# Minibinder mutations against holo-[acyl-carrier-protein] synthase

The target was holo-[acyl-carrier-protein] synthase from Bifidobacterium scardovii.

Target sequence: MMHGLGHDVVDLAAFASQLTEPGSRMRGLFSPRELRQAVARAAQKNDGEAVHLAAKWAGKEAVLKAWCEALSLAGYELPYTIDDFPWSQVEILDDSHGVPRVVLVSDAQRRFSESMVPLRRSGPASSPRFQWHLSLSHDGPVASAVAVLSSE

Starting binder: NDEIEELFRRLIQIAREDAARFLRRMNGEDGDGPDFGEDVDEDSPEFQRILAIFLKDAQDVLRQILSQ

Folding the sequences together gives this model.
């Protein structure tokens, strides 16, 4: 069952410029694990970390949009405002095969689990696992992400 | 099935809107044209690049879902 979907596209040049501005707080949007992966990918691909962070950022935006849609269709609101959304707790991390995955941690994990309770069918036997599906790409001037929240 | 087709159709519509919004931002330089959202050239290589990347991502997500 599909609960929500999201897409985002990021201007790589603008993202890179904003990331390097004096006083930028954009690195705080990412967890230490995400920052380490971006550095590692940059070294592996012989490019800059900015493109890898931009792809993760597109992923986070897509996840937020999918989460918001799932709640909205069920008649609920996101348990955050846009200004207090914990971006670094919505991690976009490559697994051991290089496949990007959504990992919610800390407060985001807790509130996600709580927000999903009303979307479950009644009864314990009808409590399906919620799953994230994610794809990231970048090509030329853009990074793109698609996220879908599903169950079963 | 109908749920998958609806998902794909919705994803395409969202990607077209996002691509148009993205290109309007990139073309924020003044050119003399009117400043309307519907003036984005959907035949442009830039628009088609964004749409192509999206279609690849959307297909990947659909494959993940269908392989469950």
């Amino acid at each position: 069952m599909m609960h929500g979907l999201g897409h985002d596209v990021v201007d790589l040049a603008a993202f890179a410029s904003q990331l390097t501005e004096p006083g930028s707080r954009m690195r705080g949007l990412f967890s230490p694990r995400e920052l380490r992966q971006a550095v590692a990918r940059a070294a592996q691909k012989n490019d800059g970390e900015a493109v890898h962070l931009a792809a993760k950022w597109a992923g986070k935006e897509a996840v937020l949009k999918a989460w918001c849609e799932a709640l909205s269709l069920a008649g609920y609101e996101l348990p955050y405002t846009i200004d207090d959304f914990p971006w670094s707790q919505v991690e976009i991390l490559d697994d051991s095969h290089g496949v990007p995955r959504v990992v919610l941690v800390s407060d985001a994990q807790r509130r996600f689990s709580e927000s999903m309770v009303p979307l479950r069918r009644s009864g314990p036997a009808s409590s399906p696992r919620f799953q994230w599906h994610l794809s990231l790409s970048h090509d030329g001037p853009v990074a793109s992400a698609v996220a879908v929240l599903s169950s079963e | 099935n109908d749920e998958i087709e609806e998902l794909f159709r919705r994803l395409i519509q969202i990607a077209r809107e996002d691509a148009a919004r993205f290109l309007r931002r990139m073309n924020g330089e003044d050119g003399d044209g009117p400043d309307f959202g519907e003036d984005v050239d959907e035949d442009s290589p830039e628009f088609q690049r964004i749409l192509a990347i999206f279609l690849k991502d959307a297909q990947d997500v659909l494959r993940q879902i269908l392989s469950q």

Every structure and binding effect described here was computed, not measured.

## The binder's tail and helix faces

The first candidate changed the binder's glutamine 68 to asparagine. The glutamine had hydrogen-bonded to the target's Gln131 and His133. Predicted binding was about the same, so the starting design remained the reference, the basis for further mutations. The shorter amide kept only the Gln131 bond, suggesting the other was dispensable.

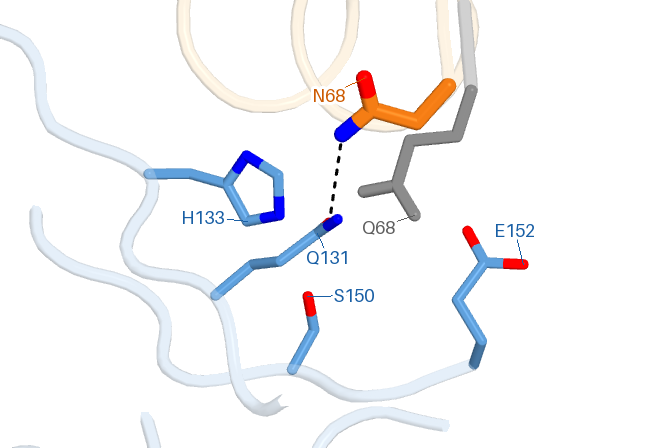
Glutamine 68 (gray) to asparagine (orange), with target residues including Gln131 and His133 in blue. Throughout, dashed lines are the polar contacts of just the one model drawn; the text counts only contacts that most of the models share.

In binder helix 1, aspartate 18 to alanine removed a hydrogen bond to the target's His7. The candidate was predicted to bind much like the reference. Alanine only grazed target His7 and Val9, so the bond probably contributed little.

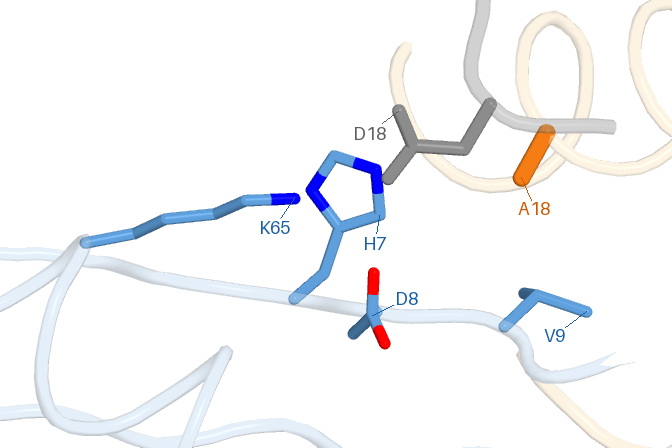
Aspartate 18 to alanine, beside target His7 and Val9.

Next came phenylalanine 22 to tyrosine with aspartate 57 to isoleucine. The phenylalanine had rested on target Val9, Asp11 and Val142; the aspartate, in helix 2, had hydrogen-bonded to target Ser135, Ser137 and Ser144. Predicted to bind more tightly, this candidate became the reference. Tyrosine added a hydrogen bond to Asp11, while isoleucine lay across target Ser135 to Ser137 and Ser144 to Val146. Either the new bond or relief from burying a charge could have helped.

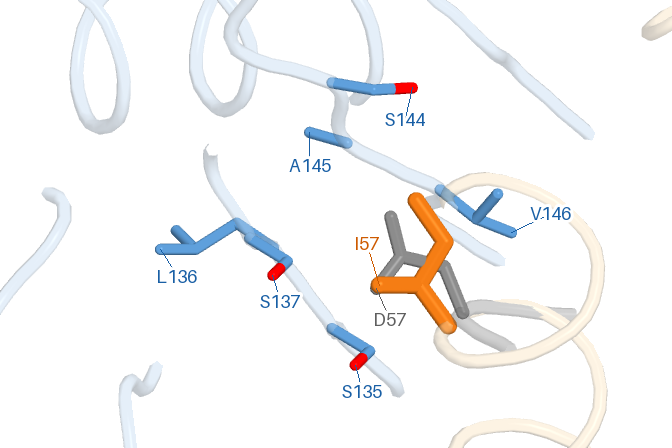
Aspartate 57 to isoleucine, over target Ser135, Ser137, Ser144 and Val146.

Glutamine 64 to serine shortened a binder side chain that touched target His133 and hydrogen-bonded to the Leu134 backbone. The prediction hardly moved. Serine bonded to His133 instead, perhaps an even trade.

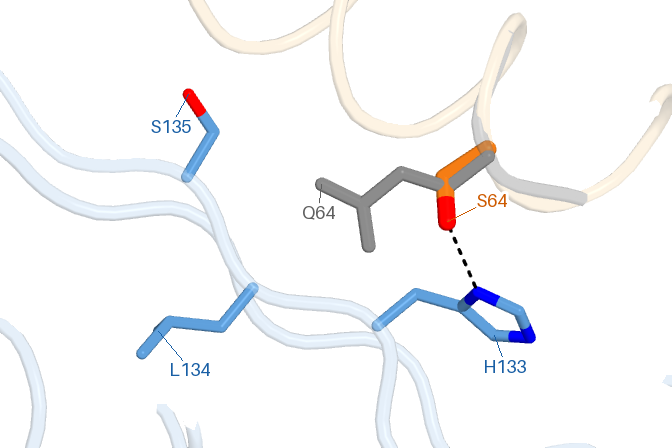
Glutamine 64 to serine, near target His133 and Leu134.

Arginine 49 to methionine altered a binder residue that only skimmed target Asp139, Gly140 and Pro141. Modelled binding stayed level. Methionine settled against Pro141, apparently too peripheral a contact to matter.

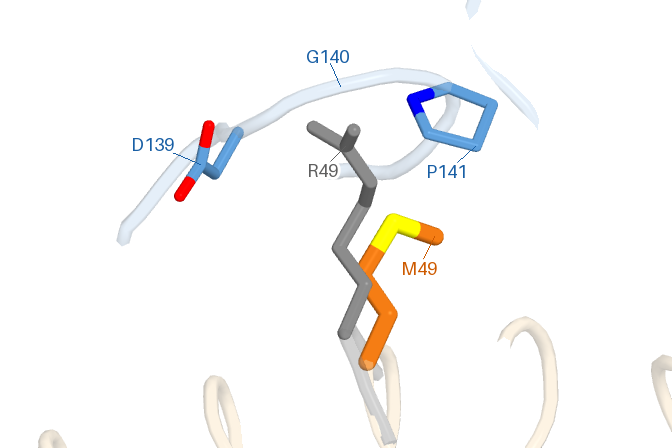
Arginine 49 to methionine, near target Asp139 and Pro141.

Aspartate 18 to glutamate was paired with isoleucine 53 to methionine; the old residues had contacted target His7 and Asp139, respectively. No clear change in binding was predicted. Both contacts survived and glutamate reached target Val9, but binder Tyr22 lost its hold on target Val9 and Asp11, possibly cancelling any gain.

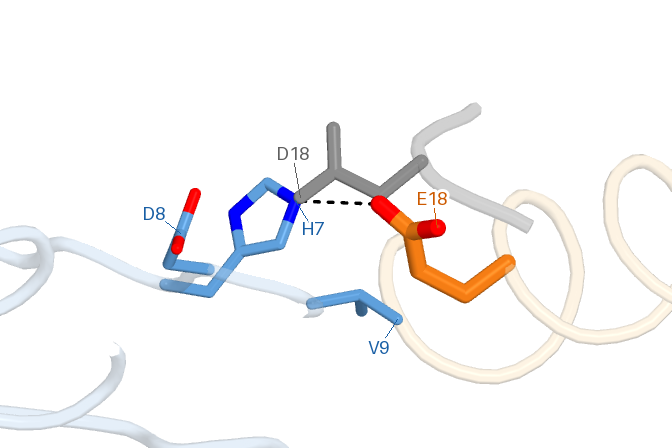
Aspartate 18 to glutamate, beside target His7 and Val9.

## Helix 2 and the loop before it

The binder's phenylalanine 54, which lay against target His7 and Val146, was changed to methionine. This candidate was predicted to bind more tightly and took over as the reference. Methionine touched target Val9 instead, as did binder Asp18, and binder Ile50 met target Val142. A flexible chain may have let the helices settle better than the rigid ring did.

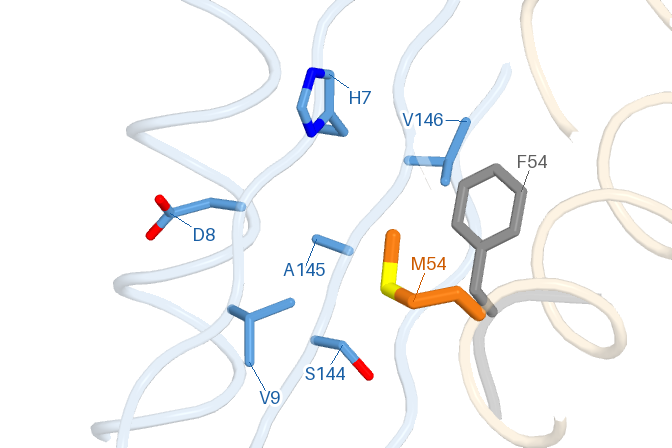
Phenylalanine 54 to methionine, among target His7, Val9 and Val146.

Aspartate 60 to leucine replaced a hydrogen-bond partner of the target's Ser135. The result was predicted to bind more weakly. Leucine scarcely reached the serine, and binder Tyr22 lost its bond to target Asp11. A new backbone bond from binder Ile57 to that serine apparently did not compensate.

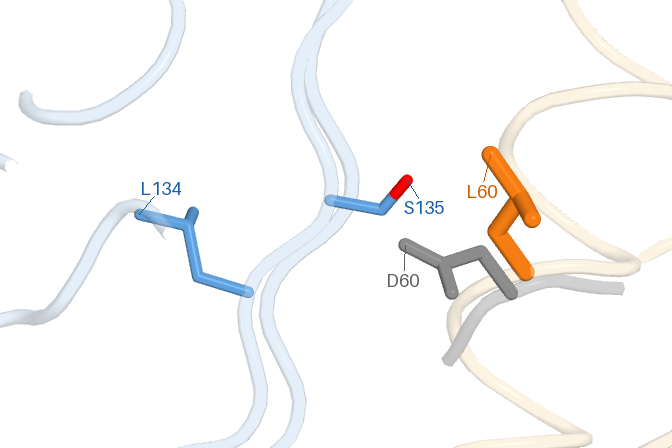
Aspartate 60 to leucine, beside target Leu134 and Ser135.

In the binder's loop, phenylalanine 36 to proline changed a residue with no lasting target contact. Computed binding was essentially unaffected. Proline also stayed clear of the target, which probably explained the tolerance.

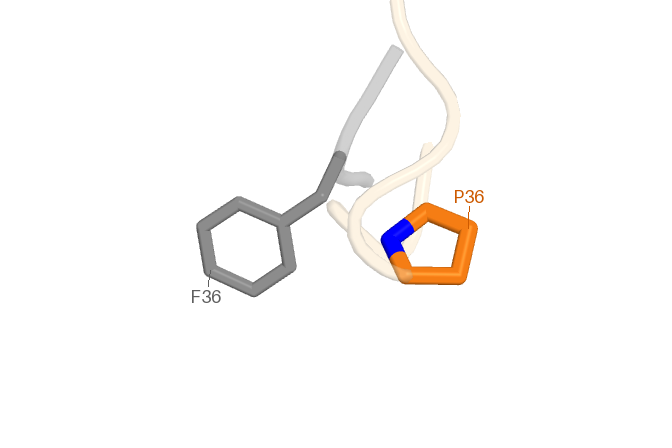
Phenylalanine 36 to proline, with the old binder overlaid on the new pose and no target residue near enough to draw.

Isoleucine 53 to glutamine put an amide where the binder leaned on target Asp139. The candidate was predicted to bind about as tightly as the reference. Glutamine hydrogen-bonded to target Ser144 and the backbones of Asp139 and Val142, while binder Tyr22 lost its bond to target Asp11. The new bonds may only have repaid that loss and the cost of stripping water from the amide.

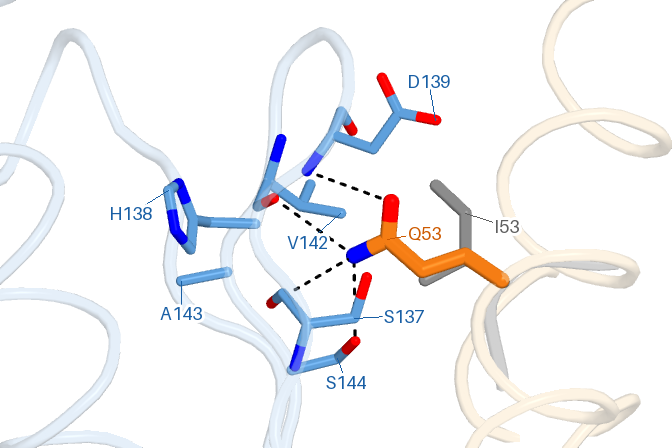
Isoleucine 53 to glutamine, among target Asp139, Val142 and Ser144.

Another candidate combined isoleucine 57 to aspartate with glutamine 64 to arginine. The isoleucine had covered the target strands around Ser135 and Val146; the glutamine had met target His133 and Leu134. The pair was predicted to bind far more weakly. Aspartate regained its serine hydrogen bonds, and arginine kept the Leu134 bond but left His133 for target Val99. Burying the carboxylate was a plausible cost, though arginine may have shared the blame.

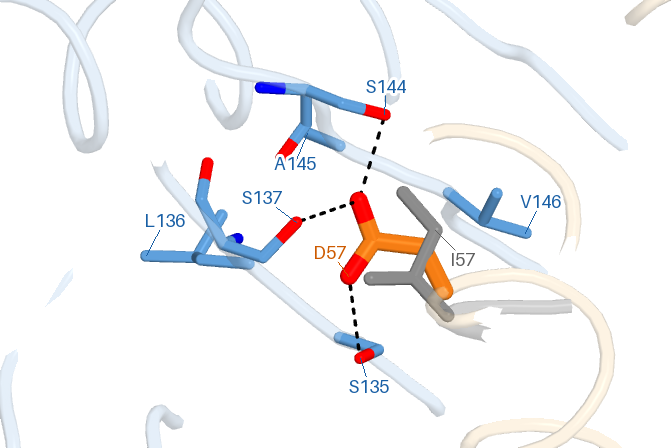
Isoleucine 57 to aspartate, over target Ser135, Ser137 and Ser144.

Aspartate 60 to threonine placed a hydroxyl where the binder hydrogen-bonded to target Ser135. Weaker binding was predicted. Threonine touched the serine without bonding to it; together with the leucine result, this suggested that aspartate's hydrogen bond mattered.

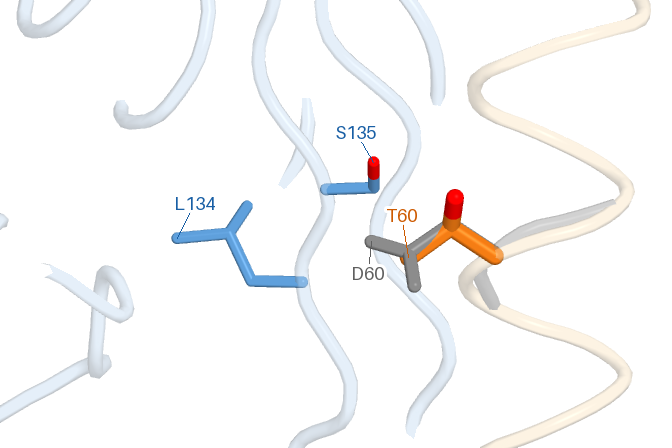
Aspartate 60 to threonine, beside target Leu134 and Ser135.

With glutamine 64 to tyrosine, a ring replaced the binder amide that met target His133 and Leu134. This candidate was predicted to bind much more weakly. Tyrosine found no stable contact, and binder Asp60 lost its bond to target Ser135. Since serine had been tolerated at position 64, the ring was probably too bulky.

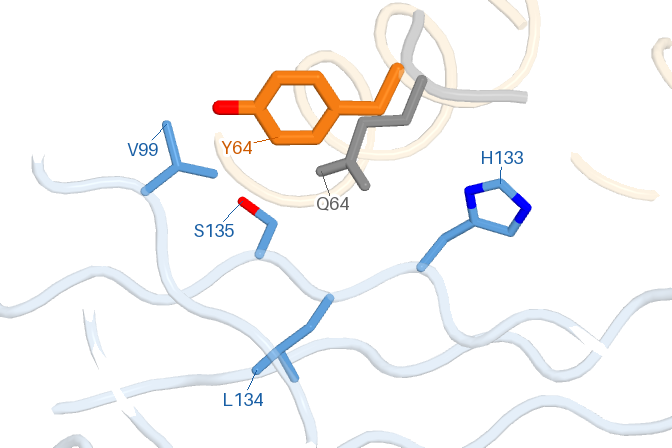
Glutamine 64 to tyrosine, near target His133, Leu134 and Ser135.

## Around the target's His7, Asp11 and Asp139

Alanine 15 to valine enlarged a helix 1 residue that had made no steady contact with the target. Tighter binding was predicted, making this the new reference. Valine reached target His7, and binder Leu11, Met26 and Met54 gained contacts with target Val146, Asp11 and His7, respectively. The extra methyl groups likely filled a gap.

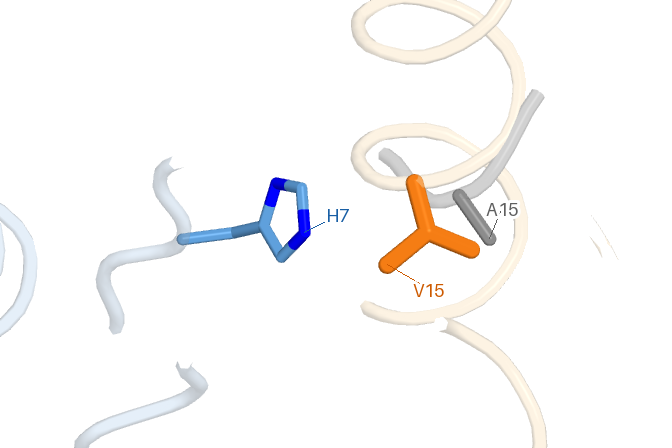
Alanine 15 to valine, beside target His7.

Isoleucine 14 to histidine came with tyrosine 22 to glutamate. The isoleucine had sat against target Leu5 and His7, the tyrosine against target Val9, Asp11 and Val142. The candidate was predicted to bind far more weakly. Histidine made only glancing contact, and glutamate brought its negative charge close to that of Asp11. Lost packing, repulsion or both could have been responsible.

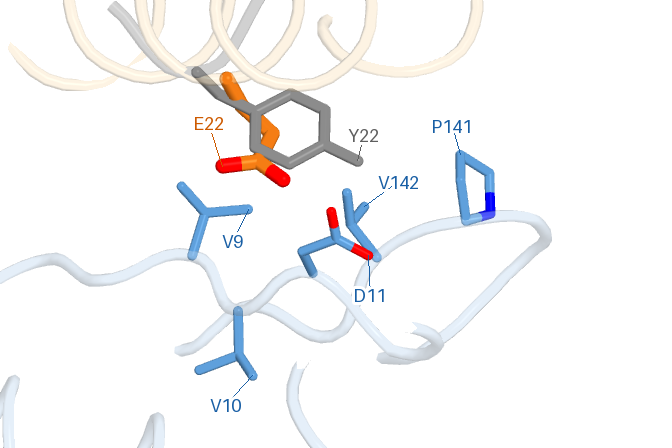
Tyrosine 22 to glutamate, near target Val9, Asp11 and Val142.

Isoleucine 12 to valine accompanied isoleucine 53 to phenylalanine. Binder Ile12 had lacked a steady partner, while Ile53 had touched target Asp139 and Val142. This combination was predicted to bind more tightly and became the reference. Valine remained off the interface, whereas the ring spread over target Ser137, His138, Asp139, Val142 and Ser144. That broader packing was a plausible cause, but neither mutation was tested alone.

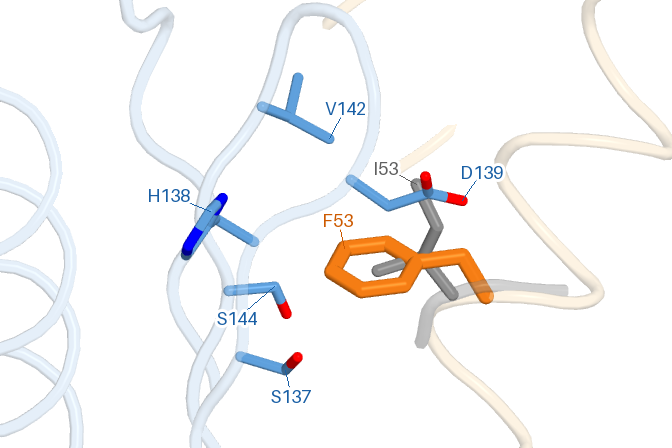
Isoleucine 53 to phenylalanine, over target Ser137, His138, Asp139 and Val142.

Isoleucine 14 to leucine and methionine 26 to glutamine changed binder residues resting on target Leu5 and Asp11, respectively. Predicted binding was little different, and the reference stood. Leucine extended its contacts to target Gly6 and His7 while glutamine nearly lost Asp11, so the effects may have offset each other.

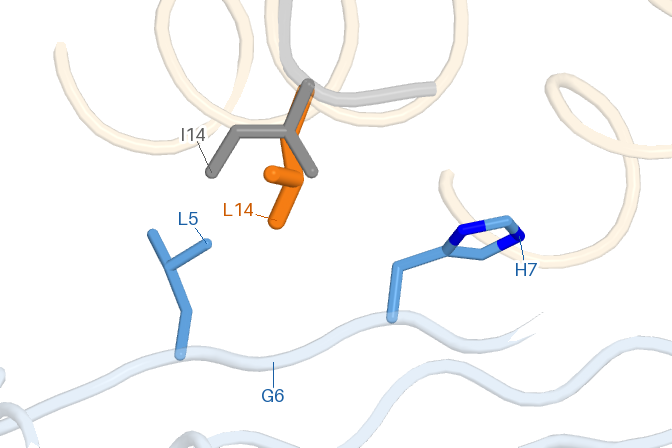
Isoleucine 14 to leucine, along target Leu5, Gly6 and His7.

## The whole interface

The best design carried isoleucine 12 to valine, alanine 15 to valine, phenylalanine 22 to tyrosine, isoleucine 53 to phenylalanine, phenylalanine 54 to methionine and aspartate 57 to isoleucine. It was predicted to bind far more tightly than the start, with a confidently modelled interface.

Final binder: NDEIEELFRRLVQIVREDAARYLRRMNGEDGDGPDFGEDVDEDSPEFQRILAFMLKIAQDVLRQILSQ

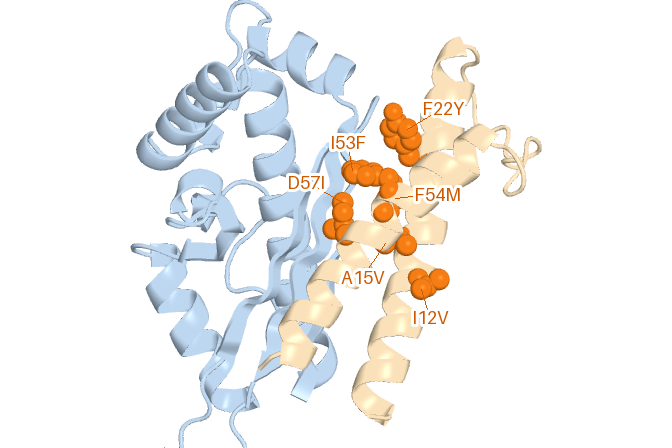
The final complex, with the target pale blue, the binder pale orange and the mutated side chains as orange spheres.

The predictions favored nonpolar cover of the target's strands, even over serines. In the best binder this came from valine at 15 and flexible methionine at 54 against target His7, with an aromatic ring at 53 and isoleucine at 57 around target Ser137 and Ser144, though the latter two arrived in paired mutations. Binder Leu7, Leu11, Val61 and Ile65 also packed against the strands but were never varied.

Around this core, the predictions favored an aliphatic residue at binder position 14, an aromatic one at 22, aspartate at 60 for target Ser135, and glutamine or serine at 64. Positions 18, 36, 49 and 68 tolerated the changes tried, and extra hydrogen bonds did not by themselves improve predicted binding. The predictions argued against replacing binder Asp60 or placing a bulky residue at 64 and, less certainly, against a buried carboxylate at 57 or a negative charge beside the target's Asp11.